A glutamate on one of the target's helices was the most distinctive residue of this site, because the starting binder met it with both charged and greasy side chains. The target was a head-tail adaptor protein from Clostridium, and the binder was a 63-residue minibinder. All structures and outcomes here were computed, so any statement about binding is a prediction with no measured affinity behind it.

Target: MYRDIMTLIAVSNDGKDPDGYPQEAEHSTEVYADKQSVKRSEFYASMQSGVNAVTVFKTRVEDFEYASYTAVNGAVYEPTRVLHQGRKYQIQRTYVNPKDSDQIELTCSDLGVVQSG

Starting binder: MSAVERLMIRVAREHPNLSASMVFYRMLKEARETGEVSEEEVRAYQEEVMAEDPGAVAKLQAQ

Folding the sequences together gives this model.
Amino acid sequence: MYRDIMTLIAVSNDGKDPDGYPQEAEHSTEVYADKQSVKRSEFYASMQSGVNAVTVFKTRVEDFEYASYTAVNGAVYEPTRVLHQGRKYQIQRTYVNPKDSDQIELTCSDLGVVQSG
Amino acid sequence: MSAVERLMIRVAREHPNLSASMVFYRMLKEARETGEVSEEEVRAYQEEVMAEDPGAVAKLQAQ
Repeated sequence: MYRDIMTLIAVSNDGKDPDGYPQEAEHSTEVYADKQSVKRSEFYASMQSGVNAVTVFKTRVEDFEYASYTAVNGAVYEPTRVLHQGRKYQIQRTYVNPKDSDQIELTCSDLGVVQSG
Repeated sequence: MSAVERLMIRVAREHPNLSASMVFYRMLKEARETGEVSEEEVRAYQEEVMAEDPGAVAKLQAQ
């Protein structure tokens, strides 16, 4: 049972700005989730390397798939970013345990506090 | 090559932007729908690939 909510963000490159240059587009979907604590070993490794602390979110694989964006040409863009409690994260990797295949784990790095809007 | 390996290759090439996790999820859905391989075969193959060659899907998507 998931006790929290996060926003999954798929980012596509199928848009253009007014000058015809490629422009990223964000596609947001709210899903139920659980946030795991950063493990001590992952925290110390992140401090040594200068990267943000590792945060893990869990959600249903079906919801992760639903949050994906399908462009008109059929290309599928799965979520690559998470917004949770005003903080934005980059998804660095995903993991599905074959023995618990209805859940997906999202290992994320913190991108910082999102300004309003 | 096995039927489950052929399925992974086809799904990975059809969806070069998906993570390995979602390639295997799509394989499970196709197994459920078509019956060409069982869901158990897909899960066992996923476990094998993740343990022995975790970059396999990404390699197929890069070709």

That glutamate was E65. Binder helix 2 laid M22 and Y25 against it and formed salt bridges to it through R26 and K29, while S21 hydrogen bonded to target T94. The preceding binder loop, carrying L18 and S19, met target V76 and E78. Binder helix 3 brought R43, Q46 and E47 to the target loop containing V96, P98 and S101. Each round edited the working design, meaning the best binder so far, and was compared with it.

## Round 1: L18W/R43T

L18W/R43T ranked far worse, and the variant could not be placed reliably on the target. L18 had rested against target V76 and E78, and R43 had hydrogen bonded to target S101. Tryptophan is much bulkier than leucine and threonine much shorter than arginine, so either edit could have been responsible.

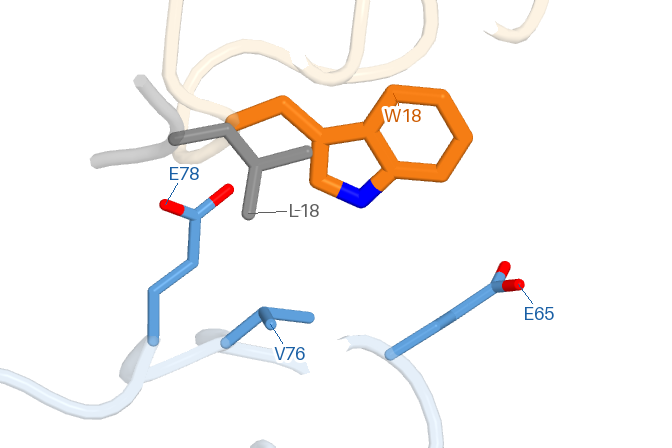
L18W near target E65, V76 and E78, with the old side chain gray, the new one orange and target residues blue. Throughout, dashed lines are the polar contacts of just the one model drawn; a bond that most other predictions lack is treated as absent in the text.

## Round 2: L18K/R26K

The predicted effect of L18K/R26K was strongly negative, leaving no trustworthy binding position. Lysine put a charge where L18 had touched the nonpolar target V76. At 26 it kept the charge facing target E65 but lacked arginine's broad hydrogen-bonding head. The two costs could not be separated.

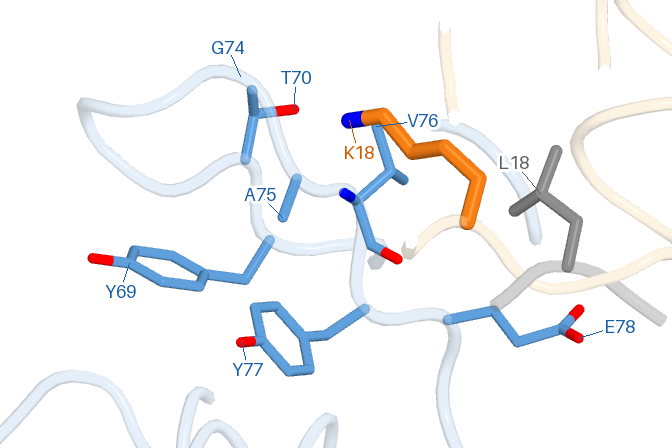
L18K laid onto the earlier pose, near target V76, Y77 and E78.

## Round 3: M22L

M22L on its own came out far behind in the prediction, with the binder's placement uncertain. M22, on helix 2, had nestled among target V61, F64, E65 and E78. Leucine is similarly greasy but shorter and branched, which suggested that this spot needed methionine's slender, flexible shape.

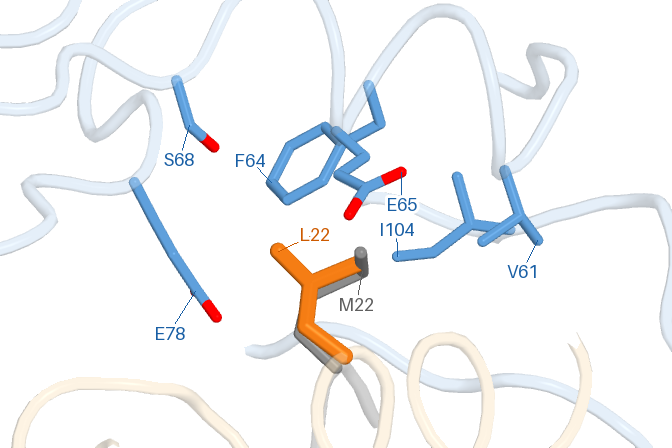
M22L among target V61, F64, E65 and E78.

## Round 4: M50W

M50W was predicted to bind worse. M50, on helix 3, had made no consistent contact with the target, whereas tryptophan reached target Y95. Pairing aromatic rings is often favorable, and no contact was lost elsewhere, so the contacts did not explain the decline.

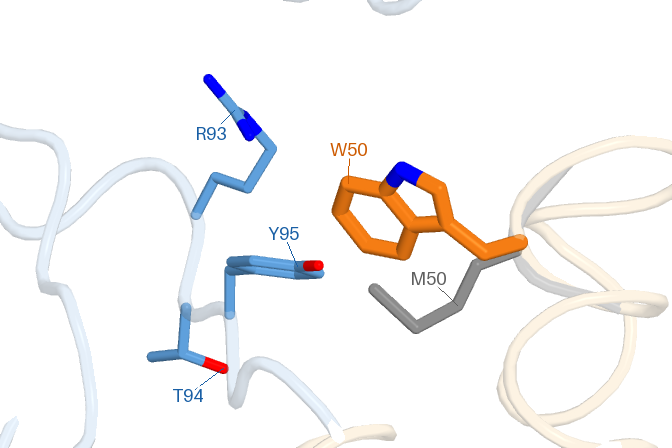
M50W near target R93, T94 and Y95, with the old binder laid onto the new pose.

## Round 5: L18Y/S19N

L18Y/S19N ranked much worse and yielded no dependable complex. S19 had held target E78 through both its backbone and its hydroxyl. Asparagine can donate hydrogen bonds too, but from farther out, and tyrosine added bulk beside target V76. Either might have disturbed the binder loop.

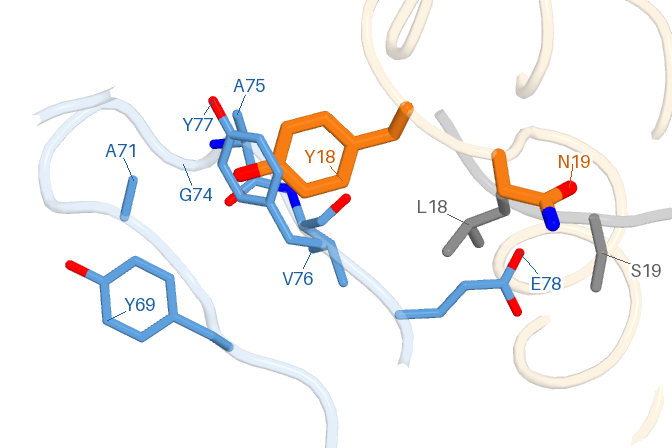
L18Y/S19N laid onto the earlier pose, near target V76, Y77 and E78.

## Round 6: K29R

K29R left the prediction essentially unchanged and was not carried forward. Arginine formed the same salt bridge to target E65 that lysine had. Binder S21 settled against target T94, while binder Y25 lost its touch on E65. Either long, positive side chain seemed to serve here.

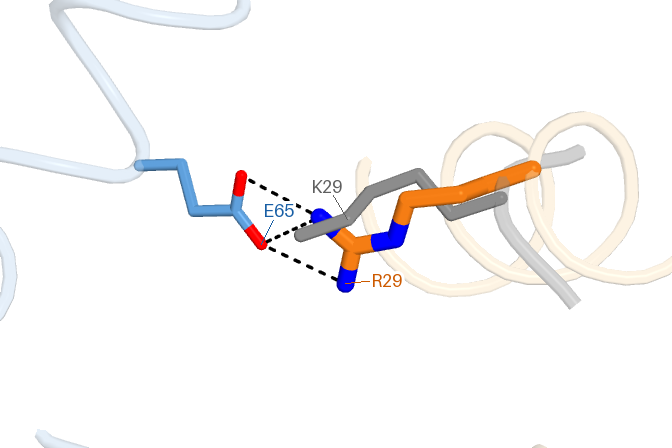
K29R beside target E65.

## Round 7: K29D

K29D was predicted to bind far worse, and no convincing pose emerged. Aspartate replaced the salt-bridge partner of target E65 with a short side chain of like charge. Together with the neutral arginine result, this pointed to a need for positive charge at 29.

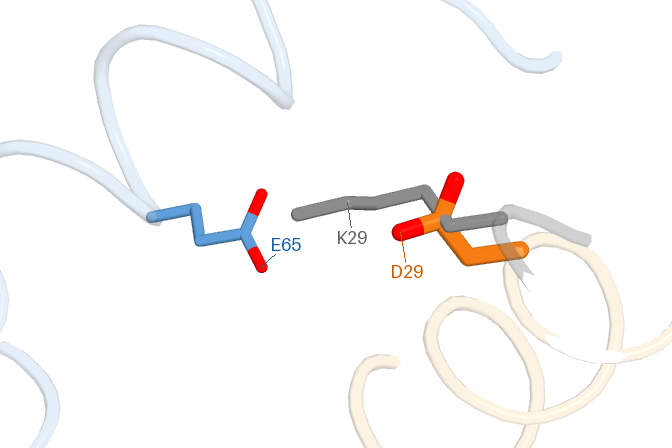
K29D beside target E65.

## Round 8: N17Q/R43E

N17Q/R43E came out behind in the prediction. In the binder loop, N17 had only grazed target A75 and V76, and the longer glutamine reached target Y77. E43 lay against target P98 and K99 without arginine's hydrogen bond to S101. Binder S21 moved against target T94, and binder E47 left P98. The changes around helix 3 were a plausible cost, though neither edit was isolated.

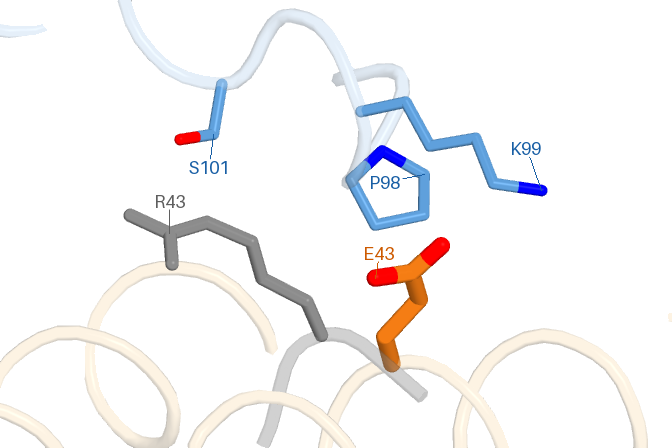
R43E near target P98, K99 and S101.

## Round 9: S21L

S21L had a large negative predicted effect, and the binder's position became unreliable. S21, on helix 2, had hydrogen bonded to target T94. Leucine could not make that side-chain bond and was probably too large for such a close approach to the target strand.

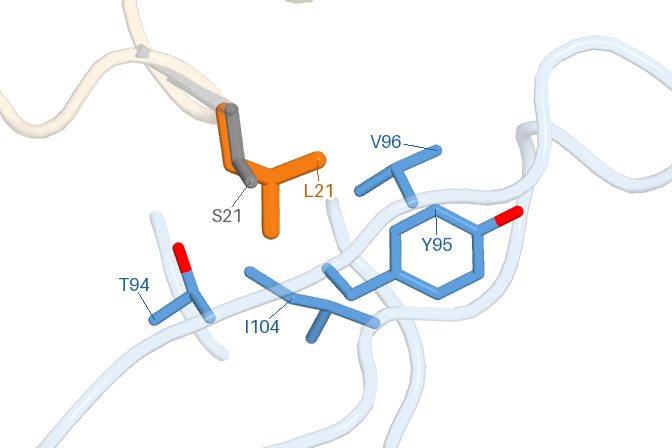
S21L laid onto the earlier pose, near target T94, Y95, V96 and I104.

## Round 10: L18S/E47Q

L18S/E47Q ranked far worse, with no credible placement. Serine removed most of the nonpolar surface that L18 had offered target V76. Glutamine kept the size of E47, which had leaned on target P98, but dropped its negative charge near target K99. Both could have mattered.

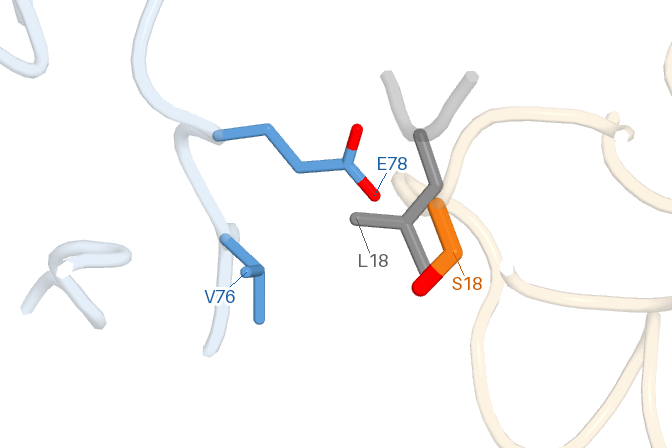
L18S near target V76 and E78.

## Round 11: R43I

The predicted effect of R43I was negative. Isoleucine touched target P98 but could not hydrogen bond to S101. Although binder S21 gained contact with target T94, binder Q46 lost its bond to the target V96 backbone and E47 left P98. Arginine's long, polar reach appeared to help seat helix 3.

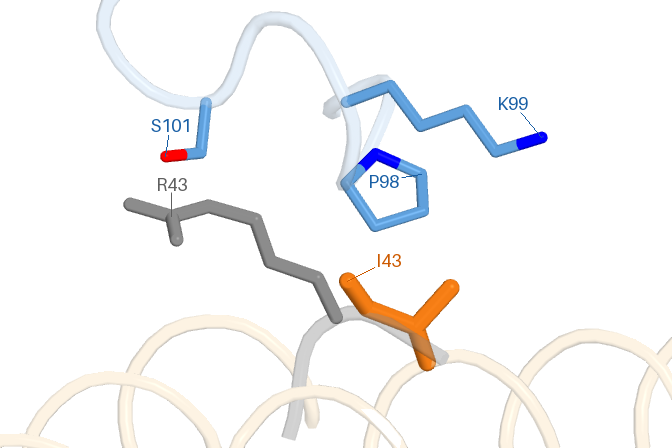
R43I near target P98, K99 and S101.

## Round 12: S19I

S19I fell far behind in the prediction and had no reliable pose. Isoleucine removed the hydroxyl that bonded to target E78, and its branching may also have hindered the backbone bond. As a lone edit, it showed the model's sensitivity to this loop serine.

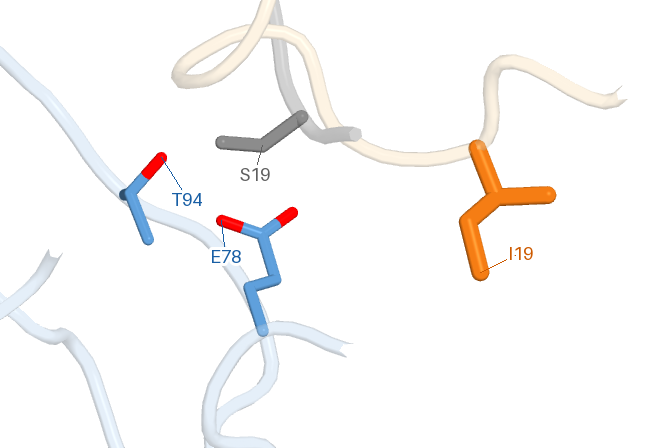
S19I laid onto the earlier pose, near target E78 and T94.

## Round 13: Q46W

Q46W was predicted to bind better and became the working design. Q46 had hydrogen bonded to the backbone of target V96 and touched P98, whereas tryptophan only brushed P98. The new contacts appeared on helix 2, where binder F24 met target V96 and P98, and binder Y25 hydrogen bonded to target E65. The benefit therefore looked indirect, perhaps because the large ring helped position F24 over that nonpolar patch.

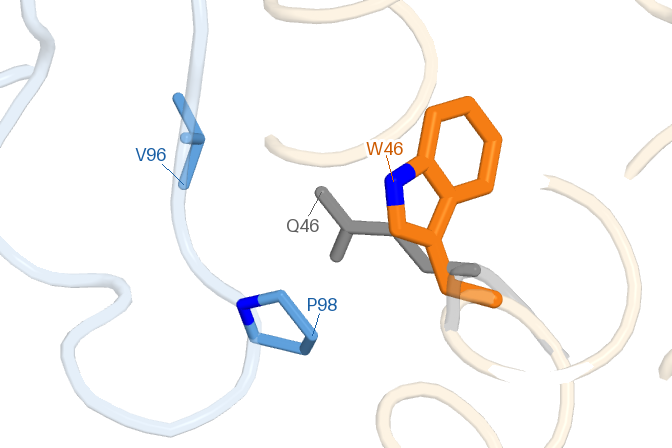
Q46W near target V96 and P98.

## Round 14: M22F/F24L

M22F/F24L ranked far worse than the new working design. F22 kept target F64, E65 and E78 but lost V61, while L24 kept target V96 and P98 but lost S101. Binder S21 gained contacts with target T94 and V96, including a bond to the V96 backbone, without rescuing the design. Both replacements may have fitted less well despite staying hydrophobic.

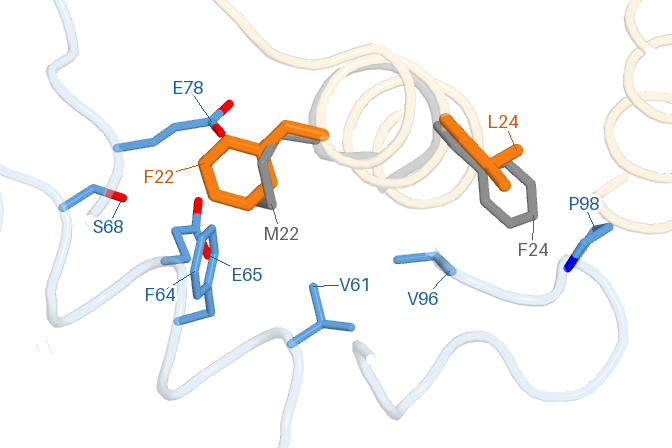
M22F/F24L with target V61, F64, E65, E78, V96 and P98.

## Round 15: S21L

S21L, now alongside W46, was again predicted to bind far worse, and the pose was uncertain. The serine's hydrogen bond to target T94 had persisted in the working design. Getting the same result in both backgrounds strengthened the case for a small, polar side chain here.

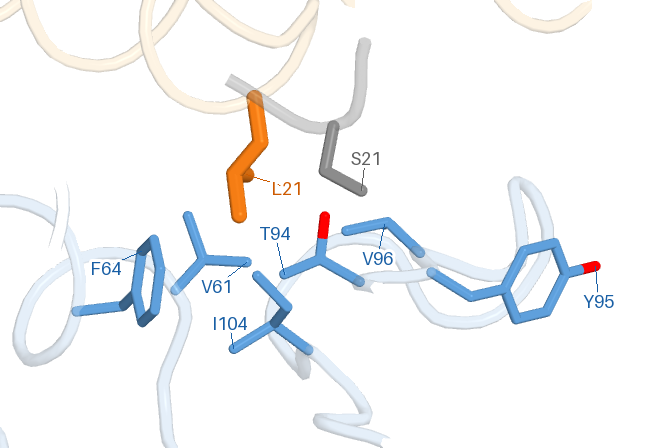
S21L near target F64, T94, Y95, V96 and I104.

## Round 16: L18Y/E47W

L18Y/E47W had a negative predicted effect. Y18 still touched target V76 but no longer E78. W47 stayed against target P98 but gave up the salt bridge to K99 that E47 made in the working design. Binder M22 also lost target V61, and binder K29 its bridge to E65. Weaker charge pairing was a reasonable explanation, but it could not be pinned on one edit.

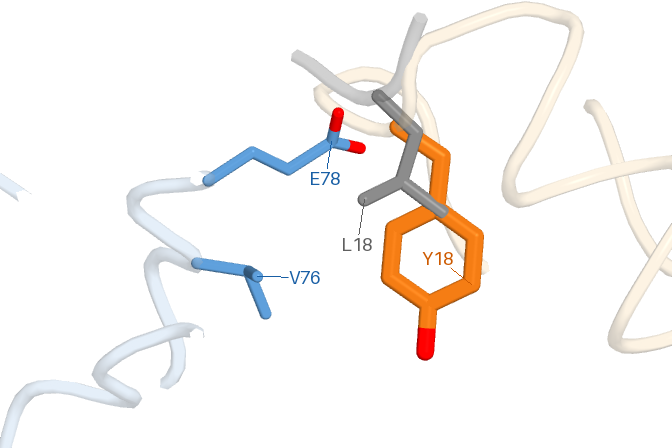
L18Y near target V76 and E78.

## Round 17: R43G

R43G ranked worse. R43 had been lying along target P98 and hydrogen bonding to S101, while glycine made only faint contact with P98. Glycine also tends to loosen helices. As with the other replacements at 43, the design did worse without a long side chain able to reach S101.

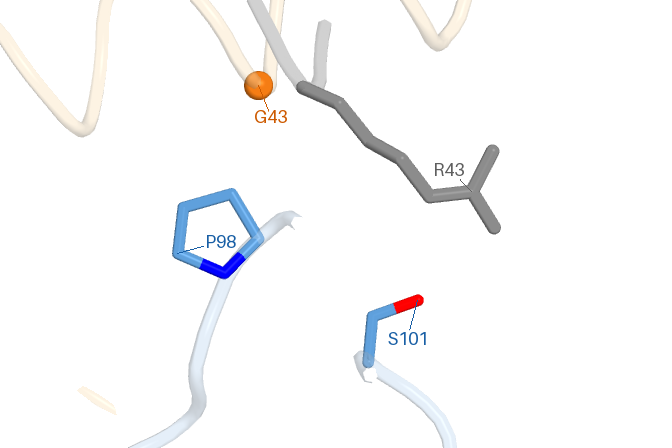
R43G near target P98 and S101.

## Round 18: M22R

The prediction put M22R far behind, with no well-defined complex. Target E65 and E78 might have suited arginine, but M22 also touched the nonpolar V61 and F64, where a bulky charged group would be hard to accommodate. With the leucine and phenylalanine variants, this suggested that both shape and hydrophobicity counted.

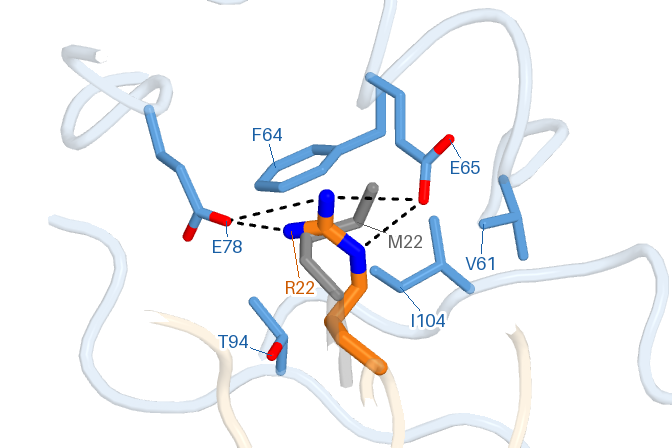
M22R among target V61, F64, E65 and E78.

## Round 19: R26Y/K29R

R26Y/K29R came out ahead in the prediction and was kept. In the working design, R26 had only skimmed target E65 and V76. Tyrosine set its ring against E65, while R29 maintained the salt bridge. Binder S19 gained a hydrogen bond to target T94, although L18 lost target E78, M22 lost V61, and Y25 lost its hydrogen bond to E65. The earlier neutral K29R result hinted that tyrosine drove the gain, but R26Y was never tested alone.

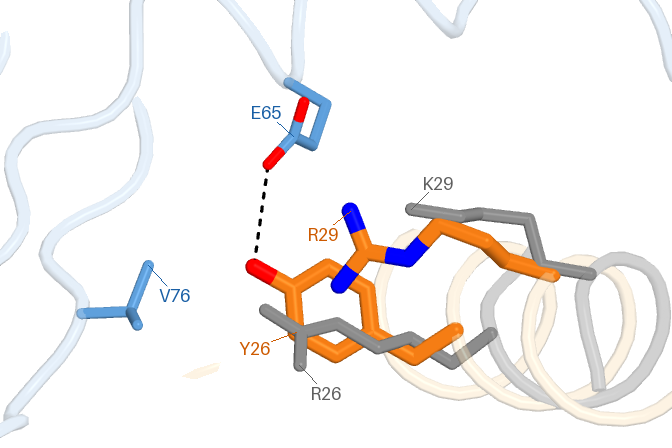
R26Y/K29R near target E65 and V76.

## The resulting design

The best design carried R26Y/K29R/Q46W. It ranked far better than the start, and its interface was predicted with confidence.

Final binder: MSAVERLMIRVAREHPNLSASMVFYYMLREARETGEVSEEEVRAYWEEVMAEDPGAVAKLQAQ

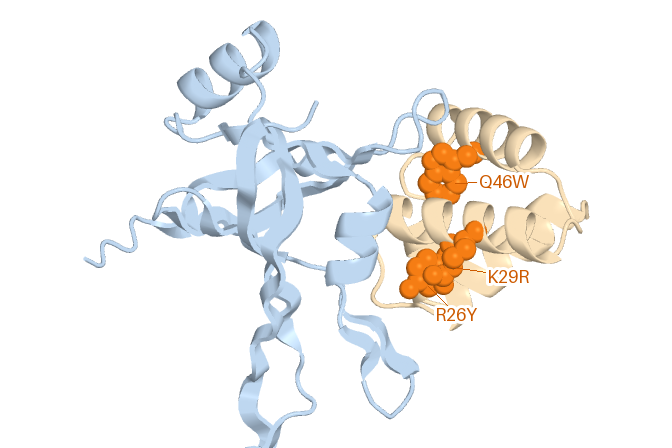
The final complex, with the target pale blue, the binder pale orange and the changed side chains as orange spheres.

## What this target wanted

Around target E65, the predictions favored a long positive side chain at binder 29, tyrosines at 25 and 26, and a flexible methionine at 22 that also reached target F64 and E78. They favored small serines at binder 19 and 21, hydrogen bonding to target E78 and T94. Leucine remained at 18 against target V76, though it was only ever replaced alongside another edit.

At the target's P98 loop, the favored arrangement was aromatic F24 and W46, with R43 reaching target S101 and E47 pairing with target K99. The evidence for F24 and E47 came from contacts and paired edits, so it was less direct.

The predictions argued against negative charge at 29, larger greasy replacements for either serine, branched or charged residues at 22, and shorter side chains at 43. An added contact was not enough to make a design rank better, as tryptophan at 50 showed.